Designing a small binder against an actinomycete lipoyl synthase

The site on this lipoyl synthase is a largely nonpolar helical face bordered by loops that carry charged residues. A binder has to cover the greasy part without stranding the polar groups around it, and this 88-residue minibinder approaches it with a sheet of four strands. All structures and binding outcomes here come from computer prediction, not measurement.

Target sequence: MGLRYATVTGVARDDLPDGGAWLYAATVRAIKELNPSTGVELLIPDFNGEPTRLAEVFESGPEVLAHNVETVPRIFKRIRPAFTYRRSLGVLTAARDAGLVTKSNLILGLGETSDEVRTALGDLRDAGCDIVTITQYLRPSARHHPVERWVKPEEFVQFARFAEGLGFAGVLAGPLVRSSYRAGRLYEQARNSRALASR

Starting binder sequence: GEIVEAAVIYIPRGEHIVVVLRAEGEVVVVFLEAKTEEEMARKAREGLREEGITDENLINAVVEILREYYRIPAERLVEKRRFRYERQ

Here is the predicted structure of the unmutated complex.
Amino acid sequence: MGLRYATVTGVARDDLPDGGAWLYAATVRAIKELNPSTGVELLIPDFNGEPTRLAEVFESGPEVLAHNVETVPRIFKRIRPAFTYRRSLGVLTAARDAGLVTKSNLILGLGETSDEVRTALGDLRDAGCDIVTITQYLRPSARHHPVERWVKPEEFVQFARFAEGLGFAGVLAGPLVRSSYRAGRLYEQARNSRALASR
Amino acid sequence: GEIVEAAVIYIPRGEHIVVVLRAEGEVVVVFLEAKTEEEMARKAREGLREEGITDENLINAVVEILREYYRIPAERLVEKRRFRYERQ
């Protein structure tokens, strides 16, 4: 009846020798073995760009391979010191080259400008990212980076239109959007879109 | 009793455990990190409830399977289990 869809978030990487690659791949396989009709979205770290770790994960065959870029180049190192902007884009390119549908995100209100957001969306599209979510940074506590701006709903609409114009097959933008929010619907929309059909 | 299929995937020194559960046509995935059997059991219950599993007999059955596997001294483990439980 409706498509079943599971989202898997891989967060534990530094305490495993392979960064979790085997665990994530085994999880995808187990889901598909237990219910072959279930779509799987797998969110991964960058595995330091290691091709063999990425290939292991890609070979498990998730319907969507996600790697979150989160922010624009100028502030990237401050926000995501464990990653580099170029390497994160490279993960998305490698996943696309492996034939997977790709997904990433931007979280706004961290000090970026609107022009920087548009440039990052262009970078994501050029890297082969098919699906993008765009949301508002919400400060977890006083110890975290302050909210630098509250993006208006109208701006999210404009960013979504801009992303659609760049050829993203799936776009979801809004202040309360989360990566798992409507993930299955977004994947189905993106799969049926002209951009993925032309690949 | 209800028939449930579960897959347990873990690194048996207790730190990274994934439970993939199929019940009533739904697939539930719980990812947890635990350094003790007691922490594993607690986090598994919390994760199953967060994913919408409300039947405590089902939760108890899954946790007991996890305790069994948690005690196996192996570097990597993938086990699949089909079991019955009494619906609450």

The first mutant is R76E. In the binder's fourth strand, R76 forms a salt bridge with target D18 and lies against target W22. With R76E in place, predicted binding falls sharply, and the starting design stays. No reliable pose emerges, plausibly because the edit removes D18's partner and puts a like charge beside it.

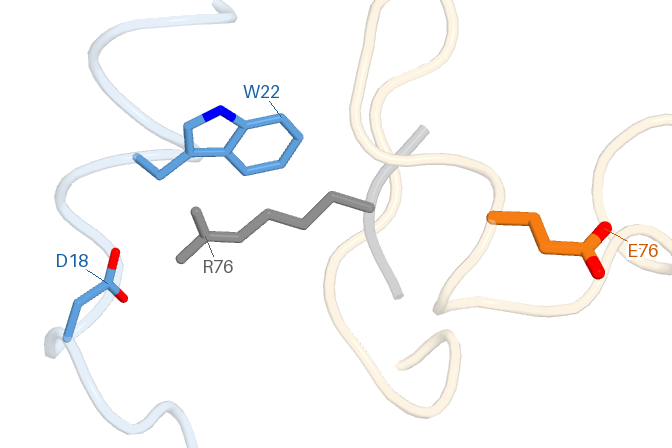
R76E overlaid on the earlier pose near target D18 and W22, with the old side chain gray, the new one orange and target residues blue. Throughout, dashed lines are the polar contacts of just the one model drawn; the text goes by what most predictions agree on, which may be fewer bonds.

G25W changes a binder loop glycine whose backbone hydrogen-bonds to target R4. When it is introduced, modelled binding weakens, and the edit is dropped. The hydrogen bond survives, but the large ring adds no contact. The loop may prefer glycine's backbone freedom.

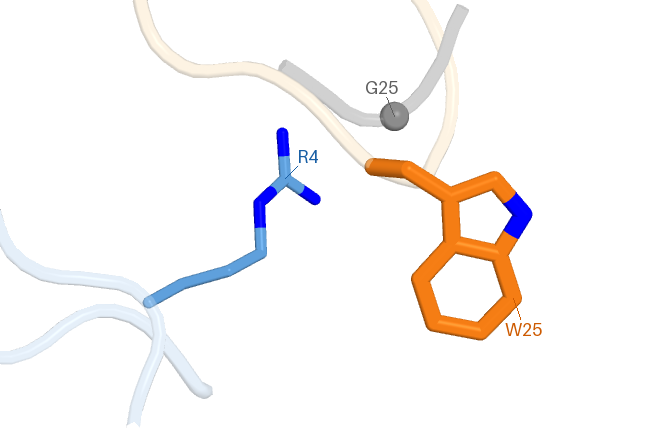
G25W beside target R4.

A6K replaces a first-strand alanine that only grazes target L34. This mutant has much lower predicted affinity than the starting design and is set aside. It has no dependable pose. So slight a contact explains little, though a long, charged side chain may fit poorly here.

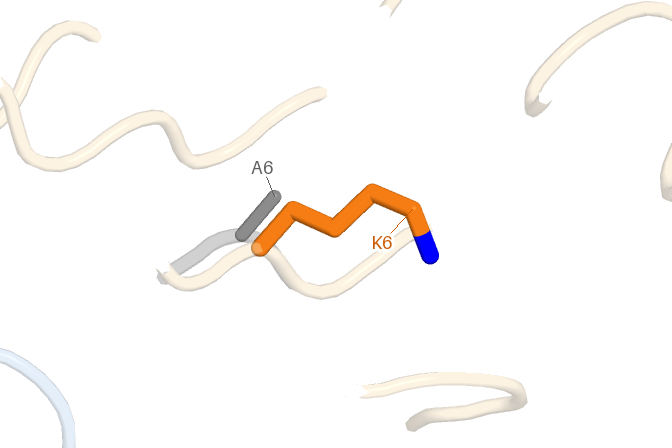
A6K overlaid on the earlier pose, with no target residue near enough to draw.

E33Y edits the binder's third strand, where the glutamate sits close to the like charge of target D15. With E33Y in place, predicted binding rises, and this becomes the best design so far. The tyrosine only brushes target R13 and D15, so relief of repulsion is a likelier cause than new packing. The first strand also rearranges its contacts: binder V8 meets target A30 and binder Y10 meets target W22, while binder I9 leaves target W22, A26 and T27.

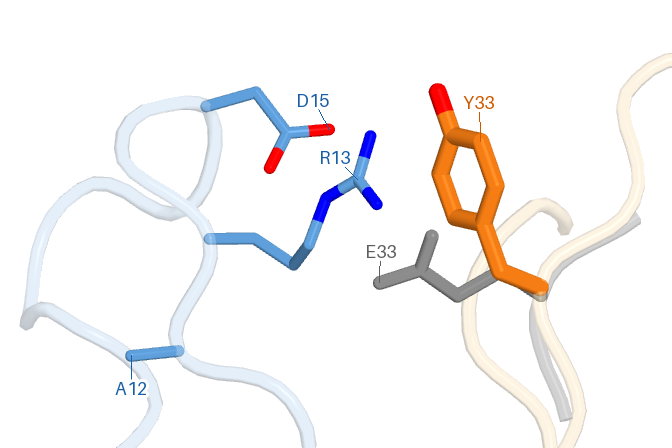
E33Y with target A12, R13 and D15.

H16Q alters a second-strand histidine that hydrogen-bonds to target D15 and rests against target R13 and L16. When it enters the E33Y design, computed binding is greatly weakened, so histidine stays. The pose shifts, and the glutamine lies against target L23 instead. Although glutamine can donate hydrogen bonds, it apparently cannot reproduce the ring's combination of shape and bonding at this loop.

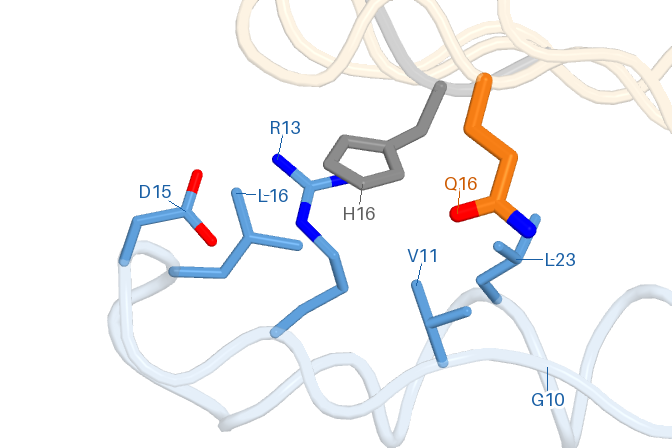
H16Q with target residues including R13, D15, L16 and L23.

R76E is next tried on the E33Y design, where the arginine still pairs with target D18 and touches W22. The mutant's predicted affinity is far below that of the best design so far, and it is discarded. Again no pose is trustworthy, consistent with an uncompensated acid facing D18.

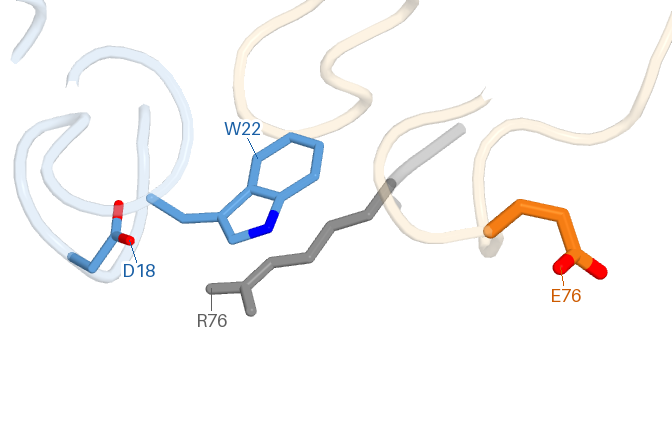
R76E overlaid on the earlier pose near target D18 and W22.

R76Y puts a neutral aromatic ring in place of the same arginine, the partner of target D18 and W22. With it, modelled binding falls steeply, and arginine is kept. Tyrosine still contacts W22, but the salt bridge is gone, and binder I9 and I11 replace binder Y10 against W22. This suggests that covering the tryptophan does not make up for the lost charge pair in this design.

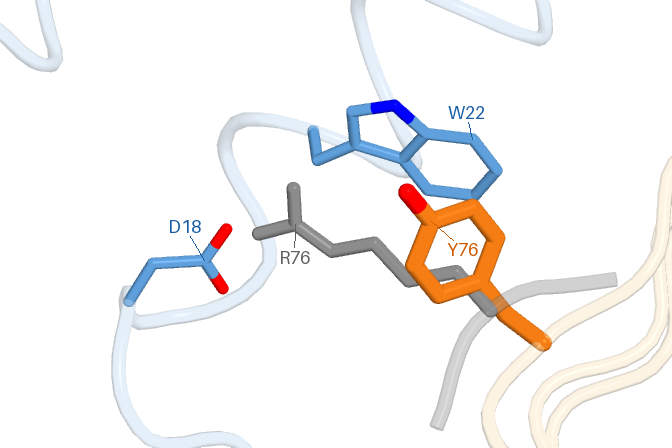
R76Y with target D18 and W22.

K80M changes a fourth-strand lysine that forms a salt bridge with target E33. When it is introduced, predicted binding is much weaker, and the edit is rejected. Methionine still lies against that glutamate, but the pose moves and binder H16 loses target L16. A chain of similar length without the charge seems insufficient.

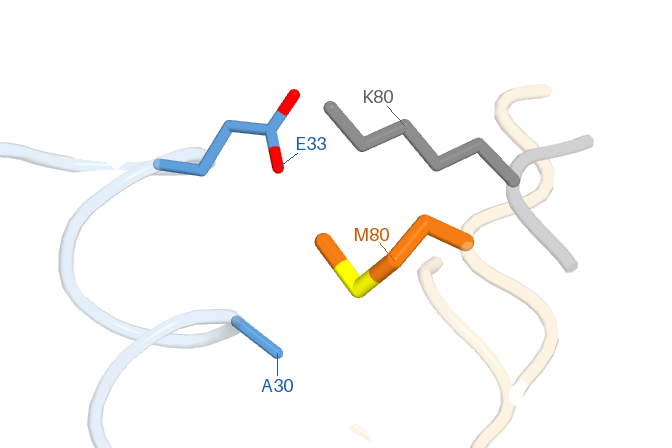
K80M with target A30 and E33.

L77N replaces a fourth-strand leucine at the very edge of contact with target W22. Expected affinity drops far below that of the E33Y design, which stands. Asparagine is just as marginal to the interface, although binder V8 and Y10 lose their target contacts. The position's own contacts do not explain the loss; asparagine may support the strand less well than leucine.

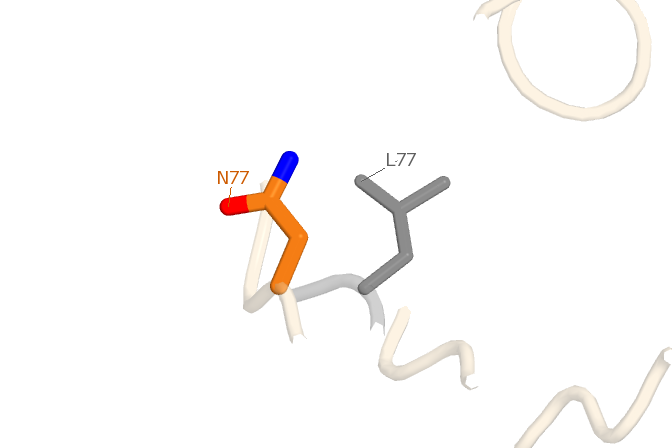
L77N, with no target residue near enough to draw.

K80H returns to the binder lysine paired with target E33. With histidine there, predicted binding falls a long way, and lysine is retained. No convincing pose is found. Histidine is shorter and mostly uncharged at neutral pH, so, like methionine, it probably cannot replace the salt bridge.

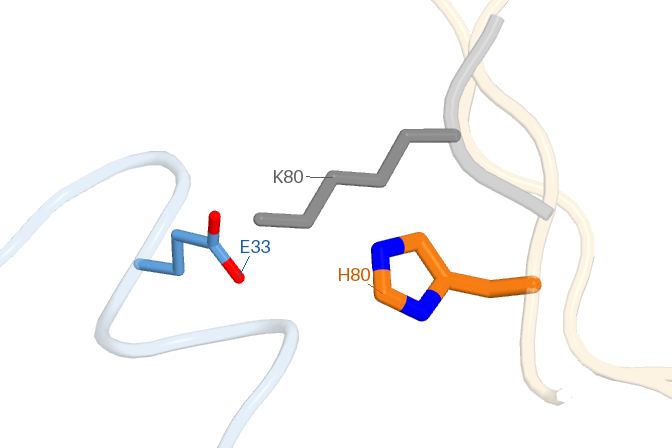
K80H overlaid on the earlier pose near target E33.

G25P revisits the loop glycine whose backbone bonds to target R4. When it is introduced, modelled binding is severely weakened, and glycine stays. Proline makes no lasting target contact, and binder H16 also loses its hydrogen bond to target D15. Proline restricts the backbone and lacks an amide hydrogen, so it plausibly disturbs this loop more than tryptophan does.

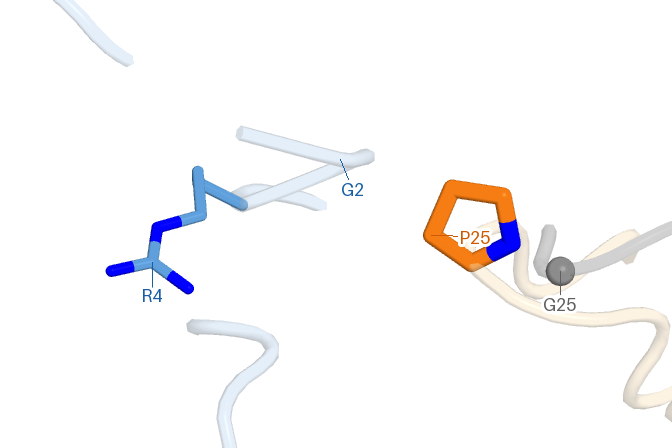
G25P with target G2 and R4.

E26Q removes the charge from a third-strand glutamate that just reaches target R4. The mutant's predicted affinity roughly matches that of the best design so far, and it is not adopted. Glutamine touches R4 just as lightly, which suggests the charge contributes little in this pose.

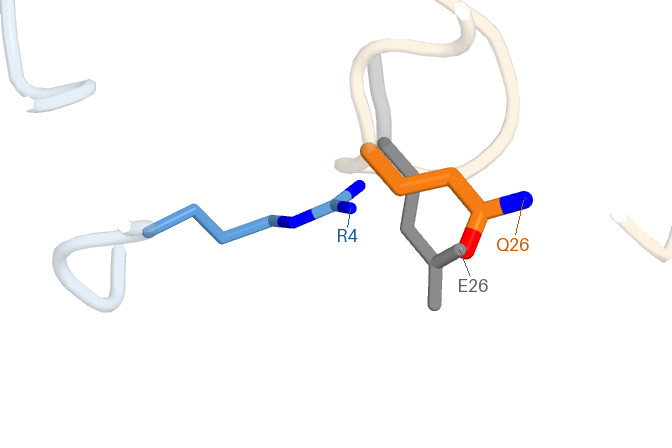
E26Q beside target R4.

P12R replaces a first-strand proline that sits against target L16 and L23. With P12R in place, predicted binding rises, and E33Y+P12R becomes the best design so far. The arginine itself only skims target W22. The larger change is along the strand, where binder I9 now packs against target A30, E33 and L34, while binder V8 and Y10 give up their contacts and binder V27 leaves target I31. Removing proline may let the strand settle differently along the helix, which would make the benefit indirect.

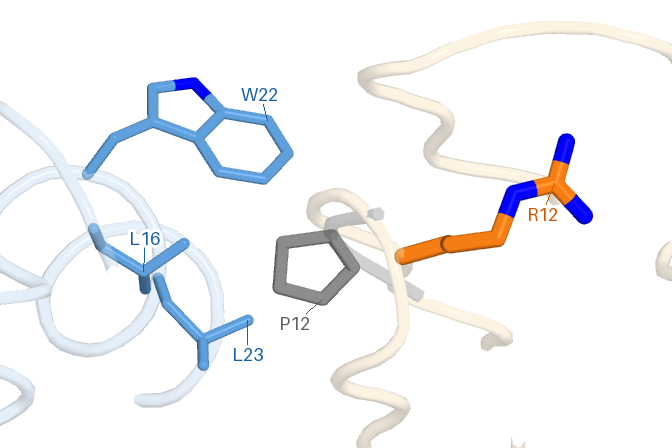
P12R with target L16, W22 and L23.

R76E is now made on E33Y+P12R, where the arginine touches target W22 but no longer bridges to D18. When it is introduced, computed binding is essentially unchanged, and the edit is not carried forward. Glutamate keeps the W22 contact, and binder R13 picks up a salt bridge with target D18. The earlier penalty therefore seems to depend on R76 being D18's partner, a role another arginine can fill in this pose.

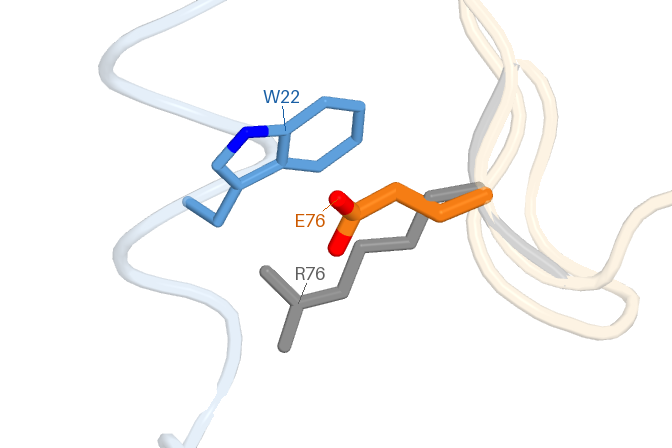
R76E near target W22, with the old binder overlaid on the new pose.

V29T changes a third-strand valine that packs against target I31. Predicted affinity decreases relative to the best design so far, and valine is kept. Threonine makes only glancing contact with target T27 and I31. It has nearly valine's shape, so the likely cost is a hydroxyl where a methyl group met nonpolar surface.

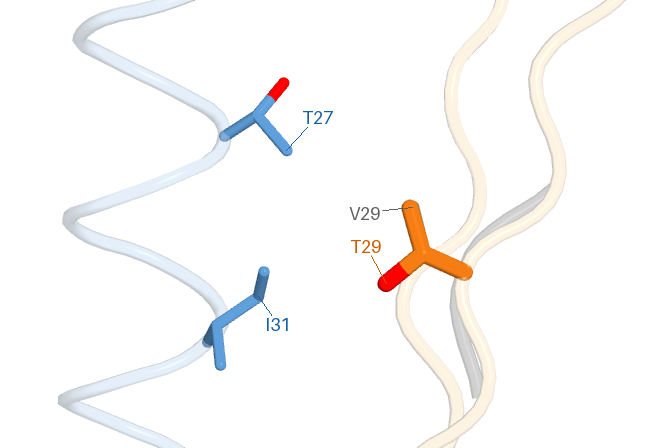
V29T with target T27 and I31.

V29I adds one carbon to the same valine facing target I31. With it, modelled binding falls, and valine again stays. Isoleucine keeps the I31 contact, but the pose shifts, and binder I9 moves from target E33 and L34 toward W22 and A26. Together with the threonine result, this suggests a spot selective for both size and nonpolar character.

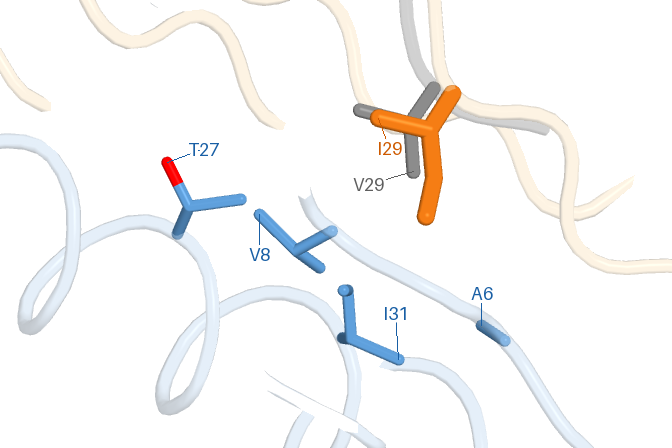
V29I with target A6, V8, T27 and I31.

The best design overall is E33Y+P12R, which has a confidently modelled interface and is predicted to bind far better than the starting design.

Final binder sequence: GEIVEAAVIYIRRGEHIVVVLRAEGEVVVVFLYAKTEEEMARKAREGLREEGITDENLINAVVEILREYYRIPAERLVEKRRFRYERQ

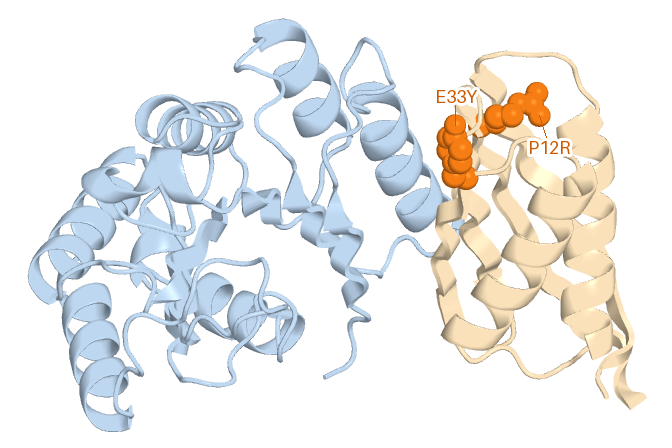
The final complex, with the target pale blue, the binder pale orange and the side chains that differ from the start as orange spheres.

The predictions favor a sheet that lays nonpolar side chains along the target helix. Binder I9, I11, V18, V20 and V29 cover the stretch from target W22 to L34, with valine preferred over a larger or more polar residue at position 29. Binder R13, R76 and V78 also surround target W22, and binder R22 hydrogen-bonds to the backbone of target L34. Apart from V29 and R76, these roles rest on modelled contacts alone.

Around that core, the predictions favor histidine at binder position 16 for target D15, lysine at 80 for target E33, and glycine in the loop at 25. They prefer tyrosine to glutamate at binder 33, near target D15, and arginine to proline at 12. Binder 76 calls for a positive charge when it is the partner of target D18, but tolerates glutamate when binder R13 takes over. The things to avoid are an acid beside an unpartnered target acid, a neutral replacement for a working salt bridge, and the assumption that a light contact is safe to edit: E26Q makes little predicted difference, but A6K and L77N both carry large predicted costs.